A protein face built largely from β-strands poses a mixed chemical problem: backbone groups need hydrogen-bond partners, while greasy side chains lie close to polar and charged ones that are costly to bury unpaired. The target here, 30S ribosomal protein S30 from Uliginosibacterium, presented such a face to a 125-residue nanobody. All structures and binding outcomes below were computed, not measured.

Target sequence: MKLAIKKISGTPLDHAVIAHIERRAEFALARLKLHVQQVQVGLIDLNGPRGGIDKCCQVQVKLAGEPALVVAETSEDSYAAINRAFSVASHLAARRIERRSHRRHPEMREMLQVPAIVG

Starting nanobody: QVQLQESGGGLVQPGGSLRLSCAASGFTLDNYVMSWVRQAPGEGREWVSYIVGLFGTTYYADSVKGRFTIARDNVKNTLYLLMDSLKSDDTAVYYCARARRAYSPDPDGIEIDVWGQGTQVTVSS

Computed backbone of the complex, before any changes:
Amino acid sequence: MKLAIKKISGTPLDHAVIAHIERRAEFALARLKLHVQQVQVGLIDLNGPRGGIDKCCQVQVKLAGEPALVVAETSEDSYAAINRAFSVASHLAARRIERRSHRRHPEMREMLQVPAIVG
Amino acid sequence: QVQLQESGGGLVQPGGSLRLSCAASGFTLDNYVMSWVRQAPGEGREWVSYIVGLFGTTYYADSVKGRFTIARDNVKNTLYLLMDSLKSDDTAVYYCARARRAYSPDPDGIEIDVWGQGTQVTVSS
Repeated sequence: MKLAIKKISGTPLDHAVIAHIERRAEFALARLKLHVQQVQVGLIDLNGPRGGIDKCCQVQVKLAGEPALVVAETSEDSYAAINRAFSVASHLAARRIERRSHRRHPEMREMLQVPAIVG
Repeated sequence: QVQLQESGGGLVQPGGSLRLSCAASGFTLDNYVMSWVRQAPGEGREWVSYIVGLFGTTYYADSVKGRFTIARDNVKNTLYLLMDSLKSDDTAVYYCARARRAYSPDPDGIEIDVWGQGTQVTVSS
């Protein structure tokens, strides 16, 4: 699973935040790693040092054979924003993979609209 | 002061094209999920398209997929909607919107915190 930190603005990026992102990505997505090609993470300080609900974490999960999933979560706290973004991304990725697995059942001939011997 | 200002609407024949513009001020467009939403007379608002600011990933409603293109110019801080092959069903007021929260590609997961004033698109049949 490839993890890339793509953009961070307005907030100092220290080892603790980077390590937290890496831990959360692993915890949230490890069970899906056979389907996850890439994870991109951006942390943005929308309002700067003034505070408020102003830390945004955006997570993009690229899945094999599926459109990318993107989650954007905003919080007063960057750790909270990161935690929620990865939790939601894990949930959505799992649901997407389950739906794809269901659609790729051996009955795929129905999706191709080719006449077949129907029992 | 955060503002969105749409322009580029007008009257067009079926099969025609239009480009809508949305000038953003008071914030950096590429930090947000940005959306186009439309409202036909007597109807509720319908999600059209959105773009994820940091990654440039785009999503479209099925009704416009293949005909509309969302784009942005980060230098001009401007969002676009390029509309081709217009139909009478596309007649609506089109709004530019900024999302506070988004769970793409699920449109039910979008929470808007800033709306533009809207621009009228009329496709005469």

Numbering is sequential along each chain and follows no antibody scheme. Every substitution was made in the binder, on the best design so far, called the template.

## Round 1: positions 52 and 101

The substitutions were V to P at position 52 in CDR2 and R to S at position 101 in CDR3. The valine had rested against target V70, and the arginine had formed a salt bridge with target E73. So altered, the binder was predicted to bind less readily, and the template stayed. No reliable pose emerged, leaving backbone strain from proline and the lost charge as possible causes.

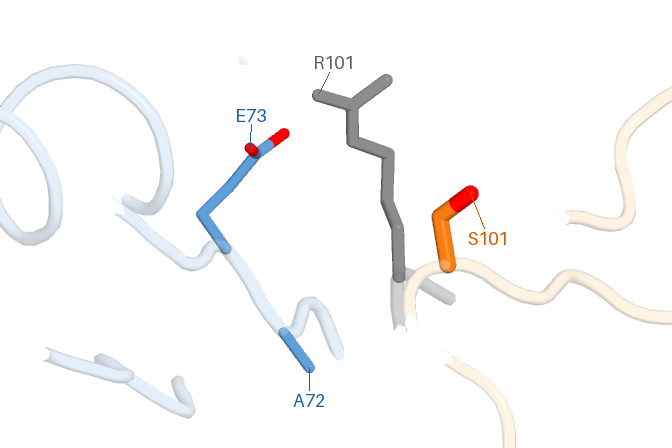
R to S at position 101, overlaid on the template's pose, with the old side chain gray, the new one orange and target A72 and E73 blue. Dashes in these pictures mark polar contacts in a single prediction; the discussion ignores those that don't recur across predictions.

## Round 2: positions 54 and 55

CDR2 received L to E at position 54 and F to I at position 55. The leucine had touched target K7, G42, I44 and Q58, and the phenylalanine target K6, Q40, Q58, V59, Q60 and V70. When these went in, predicted affinity fell sharply, and both were discarded. The complex could not be modelled with confidence; a partly buried charge and a missing ring may both have hurt.

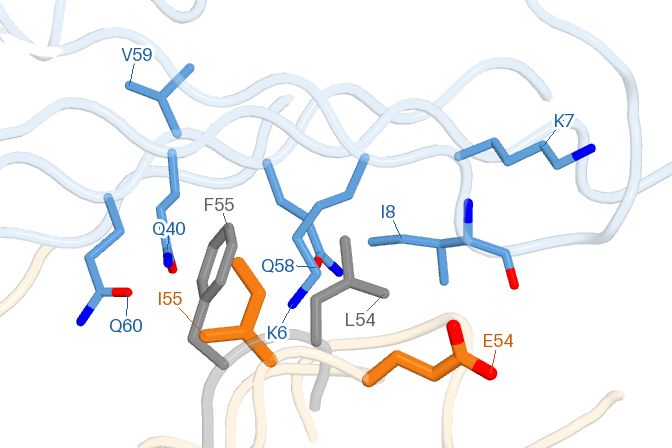
L to E at position 54 and F to I at position 55, near target K7, Q40 and Q58.

## Round 3: positions 52 and 57

Next in CDR2 came V to Q at position 52 and T to M at position 57. The valine had contacted target V70, and the threonine had hydrogen-bonded to target Q60. Against the template, the pair likely lost on binding and was dropped. Its placement was uncertain, though rounds 1 and 3 together suggested that compact, nonpolar valine suited position 52.

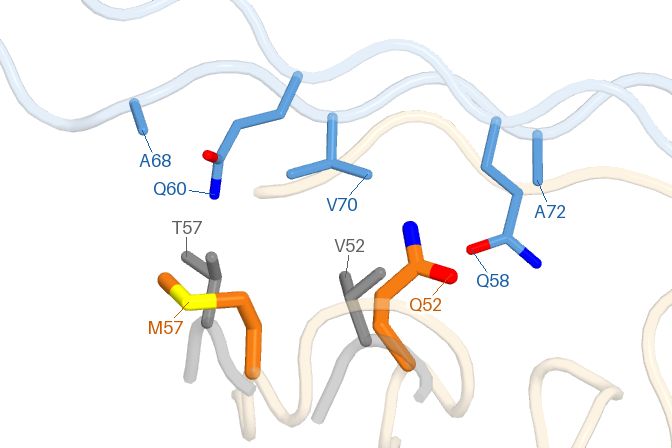
V to Q at position 52 and T to M at position 57, near target Q60, A68 and V70.

## Round 4: positions 54 and 100

L to V at position 54 was paired with R to P at position 100 in CDR3. The leucine had lain against target K7, G42, I44 and Q58, while the arginine's backbone had hydrogen-bonded to target T74. The variant was flagged as probably looser than the template in the prediction, and was not kept. In a shifted pose, proline preserved the backbone bond. Valine touched target I44 and Q58, adding a backbone bond to the latter, but missed K7 and G42. Its shorter reach or a stiffened CDR3 could have been responsible.

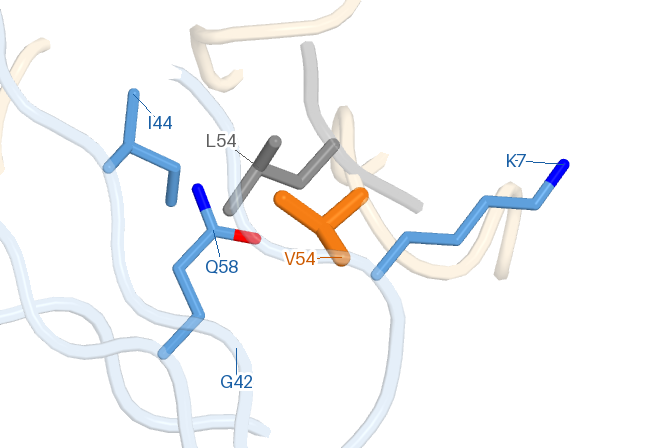
L to V at position 54, with target K7, G42, I44 and Q58.

## Round 5: positions 55 and 105

This round combined F to W at position 55 with P to G at position 105 in CDR3. The phenylalanine had covered the patch around target Q40 and Q58, and the proline had met target R96. As for binding, the variant was predicted to behave much like the template, which remained in place. The pose moved: tryptophan retained target Q40, Q58, V59 and Q60 but not K6 or V70, and glycine made no lasting contact. Binder L54 left target K7, while binder S104 gained contact with target L69 and a hydrogen bond to the V70 backbone. Another aromatic ring thus seemed tolerable.

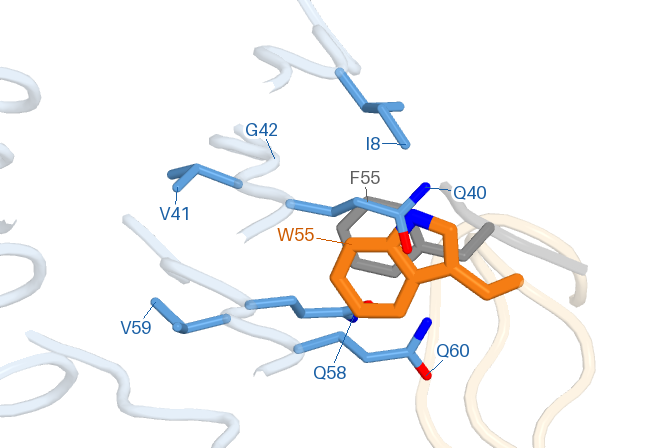
F to W at position 55, with target Q40, Q58, V59 and Q60.

## Round 6: positions 31 and 101

N to D at position 31 in CDR1 accompanied R to Y at position 101. The asparagine had touched target I44 and made a backbone hydrogen bond to target Q58; the arginine had paired with target E73. Predicted affinity was greatly diminished versus the template, which was retained. No dependable pose was found. Both substitutions made the binder more negative, a possible cause, but their effects could not be separated.

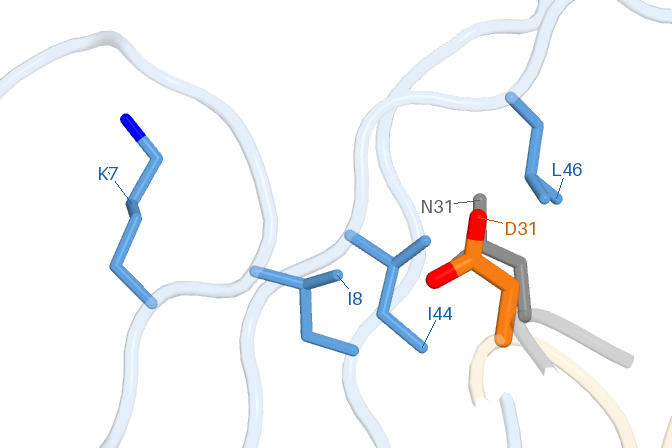
N to D at position 31, with target K7, I44 and L46.

## Round 7: positions 54 and 55

L to Q at position 54 and F to N at position 55 replaced the residues covering target K6, K7, Q58 and their neighbours. With these, the binder was expected to bind far less readily, and neither was kept. The pose was unresolved. Because both amides were neutral, the result suggested that this patch needed nonpolar bulk, and that avoiding charge was not enough.

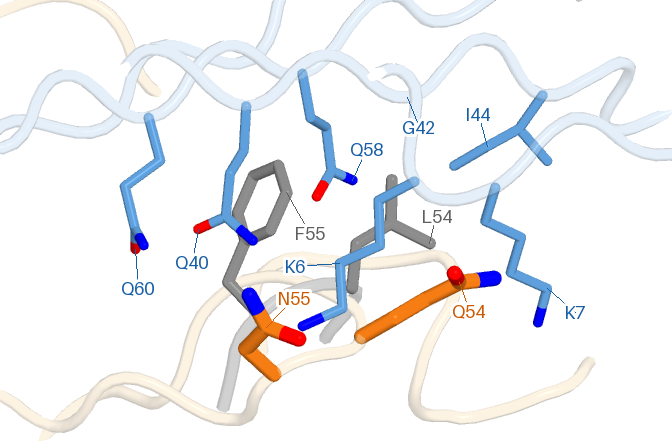
L to Q at position 54 and F to N at position 55, overlaid on the template's pose near target K7, Q40 and Q58.

## Round 8: positions 53 and 54

CDR2 took G to Y at position 53 and L to D at position 54. The glycine had only grazed target Q58, while the leucine had reached target K7, G42, I44 and Q58. With the pair in place, computed affinity dropped steeply, so the template stood. No trustworthy structure resulted. Aspartate fitted the pattern of polar residues faring poorly at position 54, though tyrosine may also have crowded the loop.

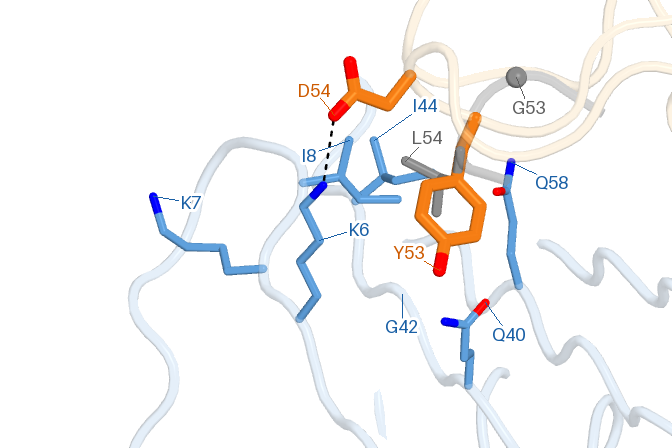
G to Y at position 53 and L to D at position 54, near target K7, I44 and Q58.

## Round 9: positions 99 and 101

CDR3 received A to G at position 99 and R to P at position 101. The alanine had lacked a persistent target contact, whereas the arginine had bridged to target E73. Against the template, this variant likely lost heavily on binding and was set aside. It could not be placed reliably. Glycine and proline may have distorted the stretch of CDR3 whose backbone bonded to the target strand carrying V70, A72 and T74.

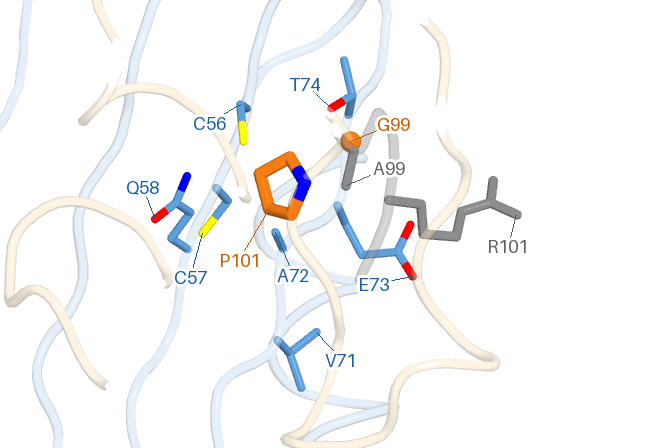
A to G at position 99 and R to P at position 101, overlaid on the template's pose near target A72, E73 and T74.

## Round 10: positions 32 and 108

Y to L at position 32 in CDR1 came with D to G at position 108 in CDR3. The tyrosine had leaned on target L46, and the aspartate had held no stable contact. The prediction flagged the pair as probably tighter, and it became the template. Leucine still met target L46, and glycine brushed target P115. Elsewhere, binder R98 gained hydrogen bonds to target N47 and the L46 backbone, and binder R100 settled against target T74. A smaller residue at position 32 plausibly made room for binder R98.

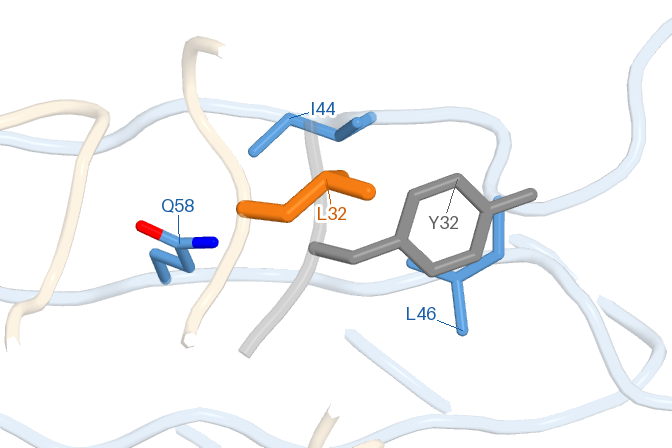
Y to L at position 32, with target I44, L46 and Q58.

## Round 11: positions 32 and 111

L to Y at position 32 was combined with E to R at position 111 in CDR3. The leucine had contacted target L46, and the glutamate had skimmed target V118. This binder was modelled as binding more loosely and was dropped. Tyrosine touched target L46, while the new arginine found no steady partner. The pose shifted, giving binder L54 a backbone bond to target Q58 but erasing the round 10 gains of binder R98 and R100, as though tyrosine obstructed them.

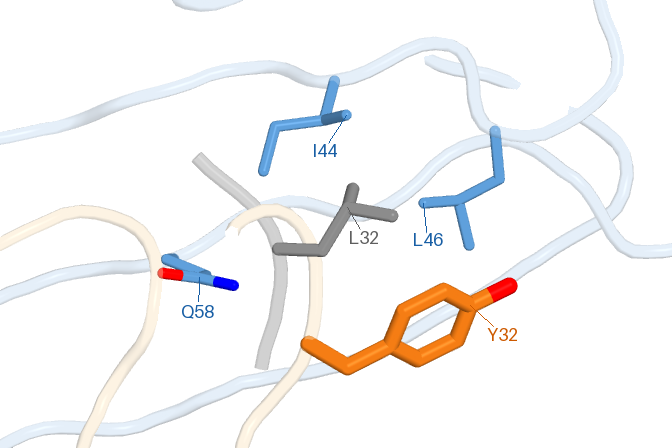
L to Y at position 32, with target I44, L46 and Q58.

## Round 12: positions 101 and 110

The CDR3 substitutions were R to F at position 101 and I to L at position 110. In this template the arginine had lain against target E73, near the like charge of target R84, and the isoleucine had lightly touched target P115 and V118. Computed affinity was much diminished, and the template was unchanged. No convincing pose emerged; any relief of charge repulsion was apparently outweighed.

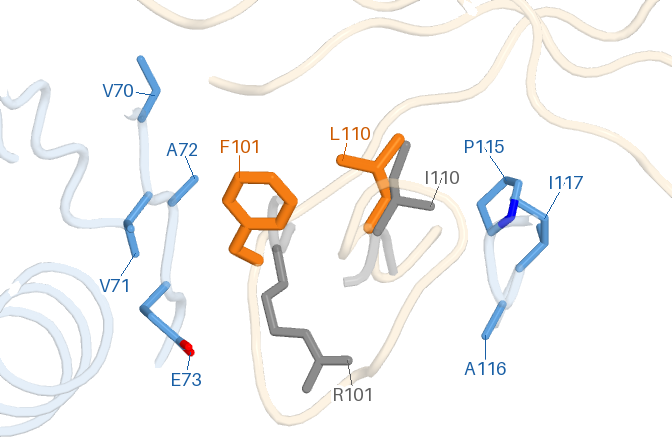
R to F at position 101 and I to L at position 110, overlaid on the template's pose near target E73 and P115.

## Round 13: positions 32 and 103

L to Y at position 32 was joined by Y to K at position 103 in CDR3. The leucine had touched target L46; the tyrosine had nestled among target V71, E73, V88 and L92, hydrogen-bonding to E73. The resulting binder was predicted to bind less readily and was not adopted. In a shifted pose, lysine reached only target V88. Binder R101 regained its salt bridge, but binder F55 left target V70 and binder R98 again lost its hydrogen bonds. Crowding at position 32 and the missing ring at 103 could each have contributed.

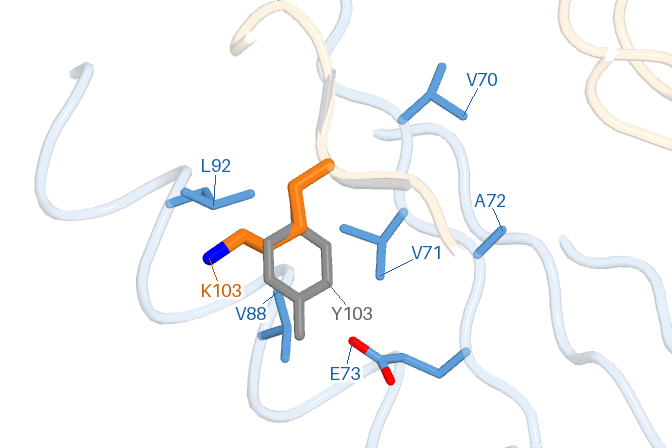
Y to K at position 103, with target V71, E73, V88 and L92.

## Round 14: positions 101 and 110

R to Y at position 101 was tried with I to L at position 110. The arginine had contacted target E73, and the isoleucine had grazed target P115 and V118. When these were introduced, predicted affinity fell a long way, and the template stayed. Again no pose was dependable. Adding a hydroxyl to the ring of round 12 brought no rescue, suggesting that aromatics did not suit position 101, although the shared leucine could not be cleared.

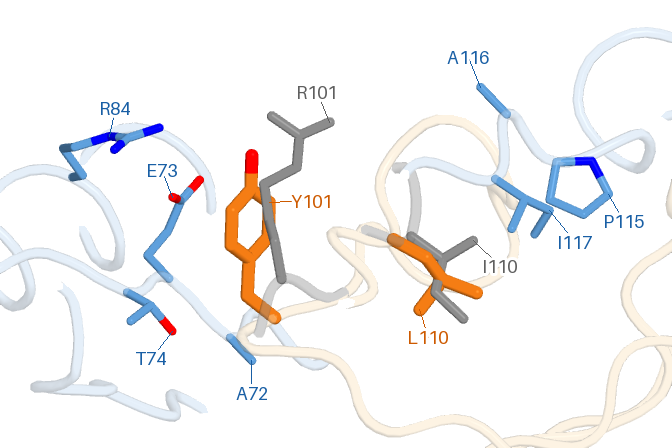
R to Y at position 101 and I to L at position 110, overlaid on the template's pose near target E73, R84 and P115.

## Round 15: positions 32 and 104

L to G at position 32 accompanied S to A at position 104 in CDR3. The leucine had met target L46, and the serine had both touched target V70 and bonded to it backbone to backbone. Against the template, the pair likely won on binding, and both were carried forward. Alanine kept the backbone bond, which needed no hydroxyl. Glycine only brushed target Q58, while binder R98 now lay against target L46, perhaps using the space leucine had vacated.

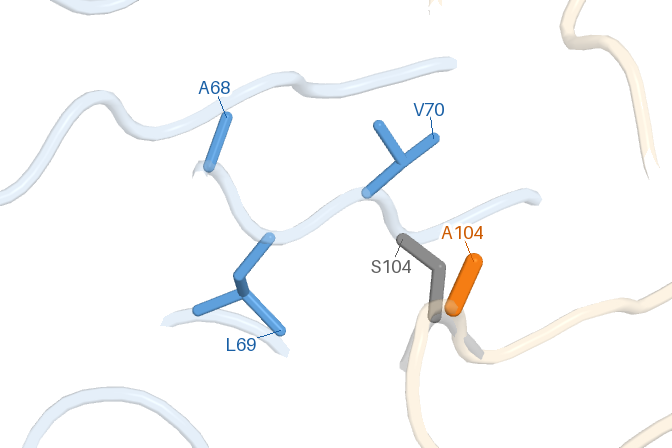
S to A at position 104, with target A68, L69 and V70.

## Round 16: positions 98 and 113

CDR3 took R to N at position 98 and D to Y at position 113. The arginine had rested on target L46 and hydrogen-bonded to its backbone and to target N47; the aspartate had scarcely reached target L46. The prediction flagged this variant as probably far looser, and it was discarded. Neither new residue held a target contact, and the backbone bond to target Q58 passed from binder N31 to binder L54. Asparagine was probably too short to replace arginine, though tyrosine may have added to the loss.

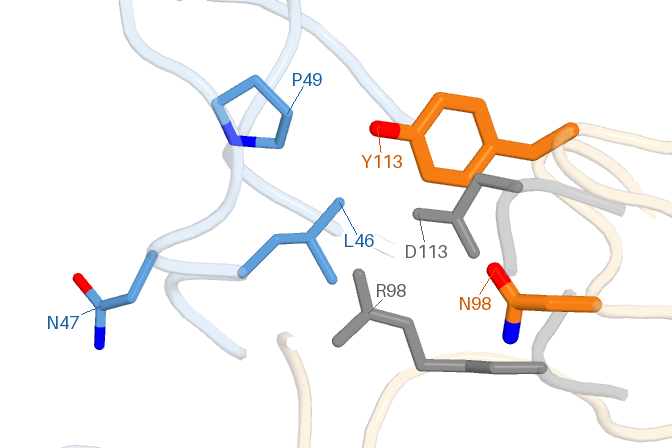
R to N at position 98 and D to Y at position 113, with target L46, N47 and P49.

## Round 17: positions 53 and 57

CDR2 received G to P at position 53 and T to L at position 57. The glycine had made no consistent contact in this template, and the threonine had hydrogen-bonded to target Q60. This binder was predicted to bind more tightly and became the template. Leucine met target A68, while proline stayed off the target. Binder L54 lost target G42 and I44, and binder Y103 lost its packing against target E73. The contacts did not readily explain the gain; proline may have steadied the loop, or leucine buried more nonpolar surface.

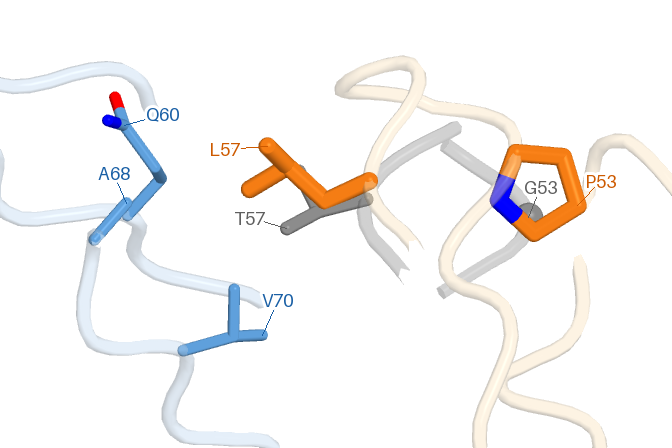
G to P at position 53 and T to L at position 57, with target Q60, A68 and V70.

## What the predictions favored

The best design combined the substitutions of rounds 10, 15 and 17, leaving the binder with G32, P53, L57, A104 and G108. It was predicted to bind far better than the start, through a confidently modelled interface.

Final nanobody: QVQLQESGGGLVQPGGSLRLSCAASGFTLDNGVMSWVRQAPGEGREWVSYIVPLFGLTYYADSVKGRFTIARDNVKNTLYLLMDSLKSDDTAVYYCARARRAYAPDPGGIEIDVWGQGTQVTVSS

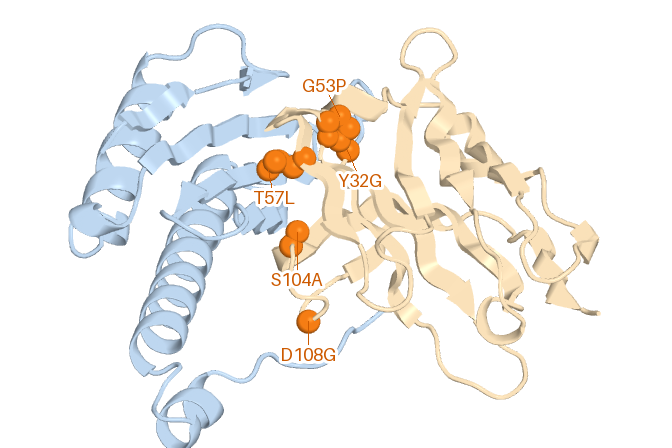
The whole final complex, with the target pale blue, the binder pale orange and side chains that differ from the start as orange spheres.

Because substitutions came in pairs, preferences at single positions remained inferences. In CDR2, the predictions favored a nonpolar surface: valine at 52 against target V70, leucine at 54 against target K6, K7 and Q58, an aromatic ring at 55 over target Q40 and Q58 to Q60, and proline at 53 together with leucine at 57.

In CDR3, they favored a backbone from position 100 to 104 able to pair with target T74, A72 and V70, carrying arginine at 101 beside target E73, tyrosine at 103 against target V71, V88 and L92, and a small residue at 104. Arginine at 98 engaged target L46 and N47, apparently helped by a small residue at 32 in CDR1, where the neighbouring asparagine at 31 met target K7, I44 and Q58.

The designs to avoid, by these predictions, had polar or acidic residues at 54 and 55, returned tyrosine to 32, or gave up binder V52, R98, R101 or Y103.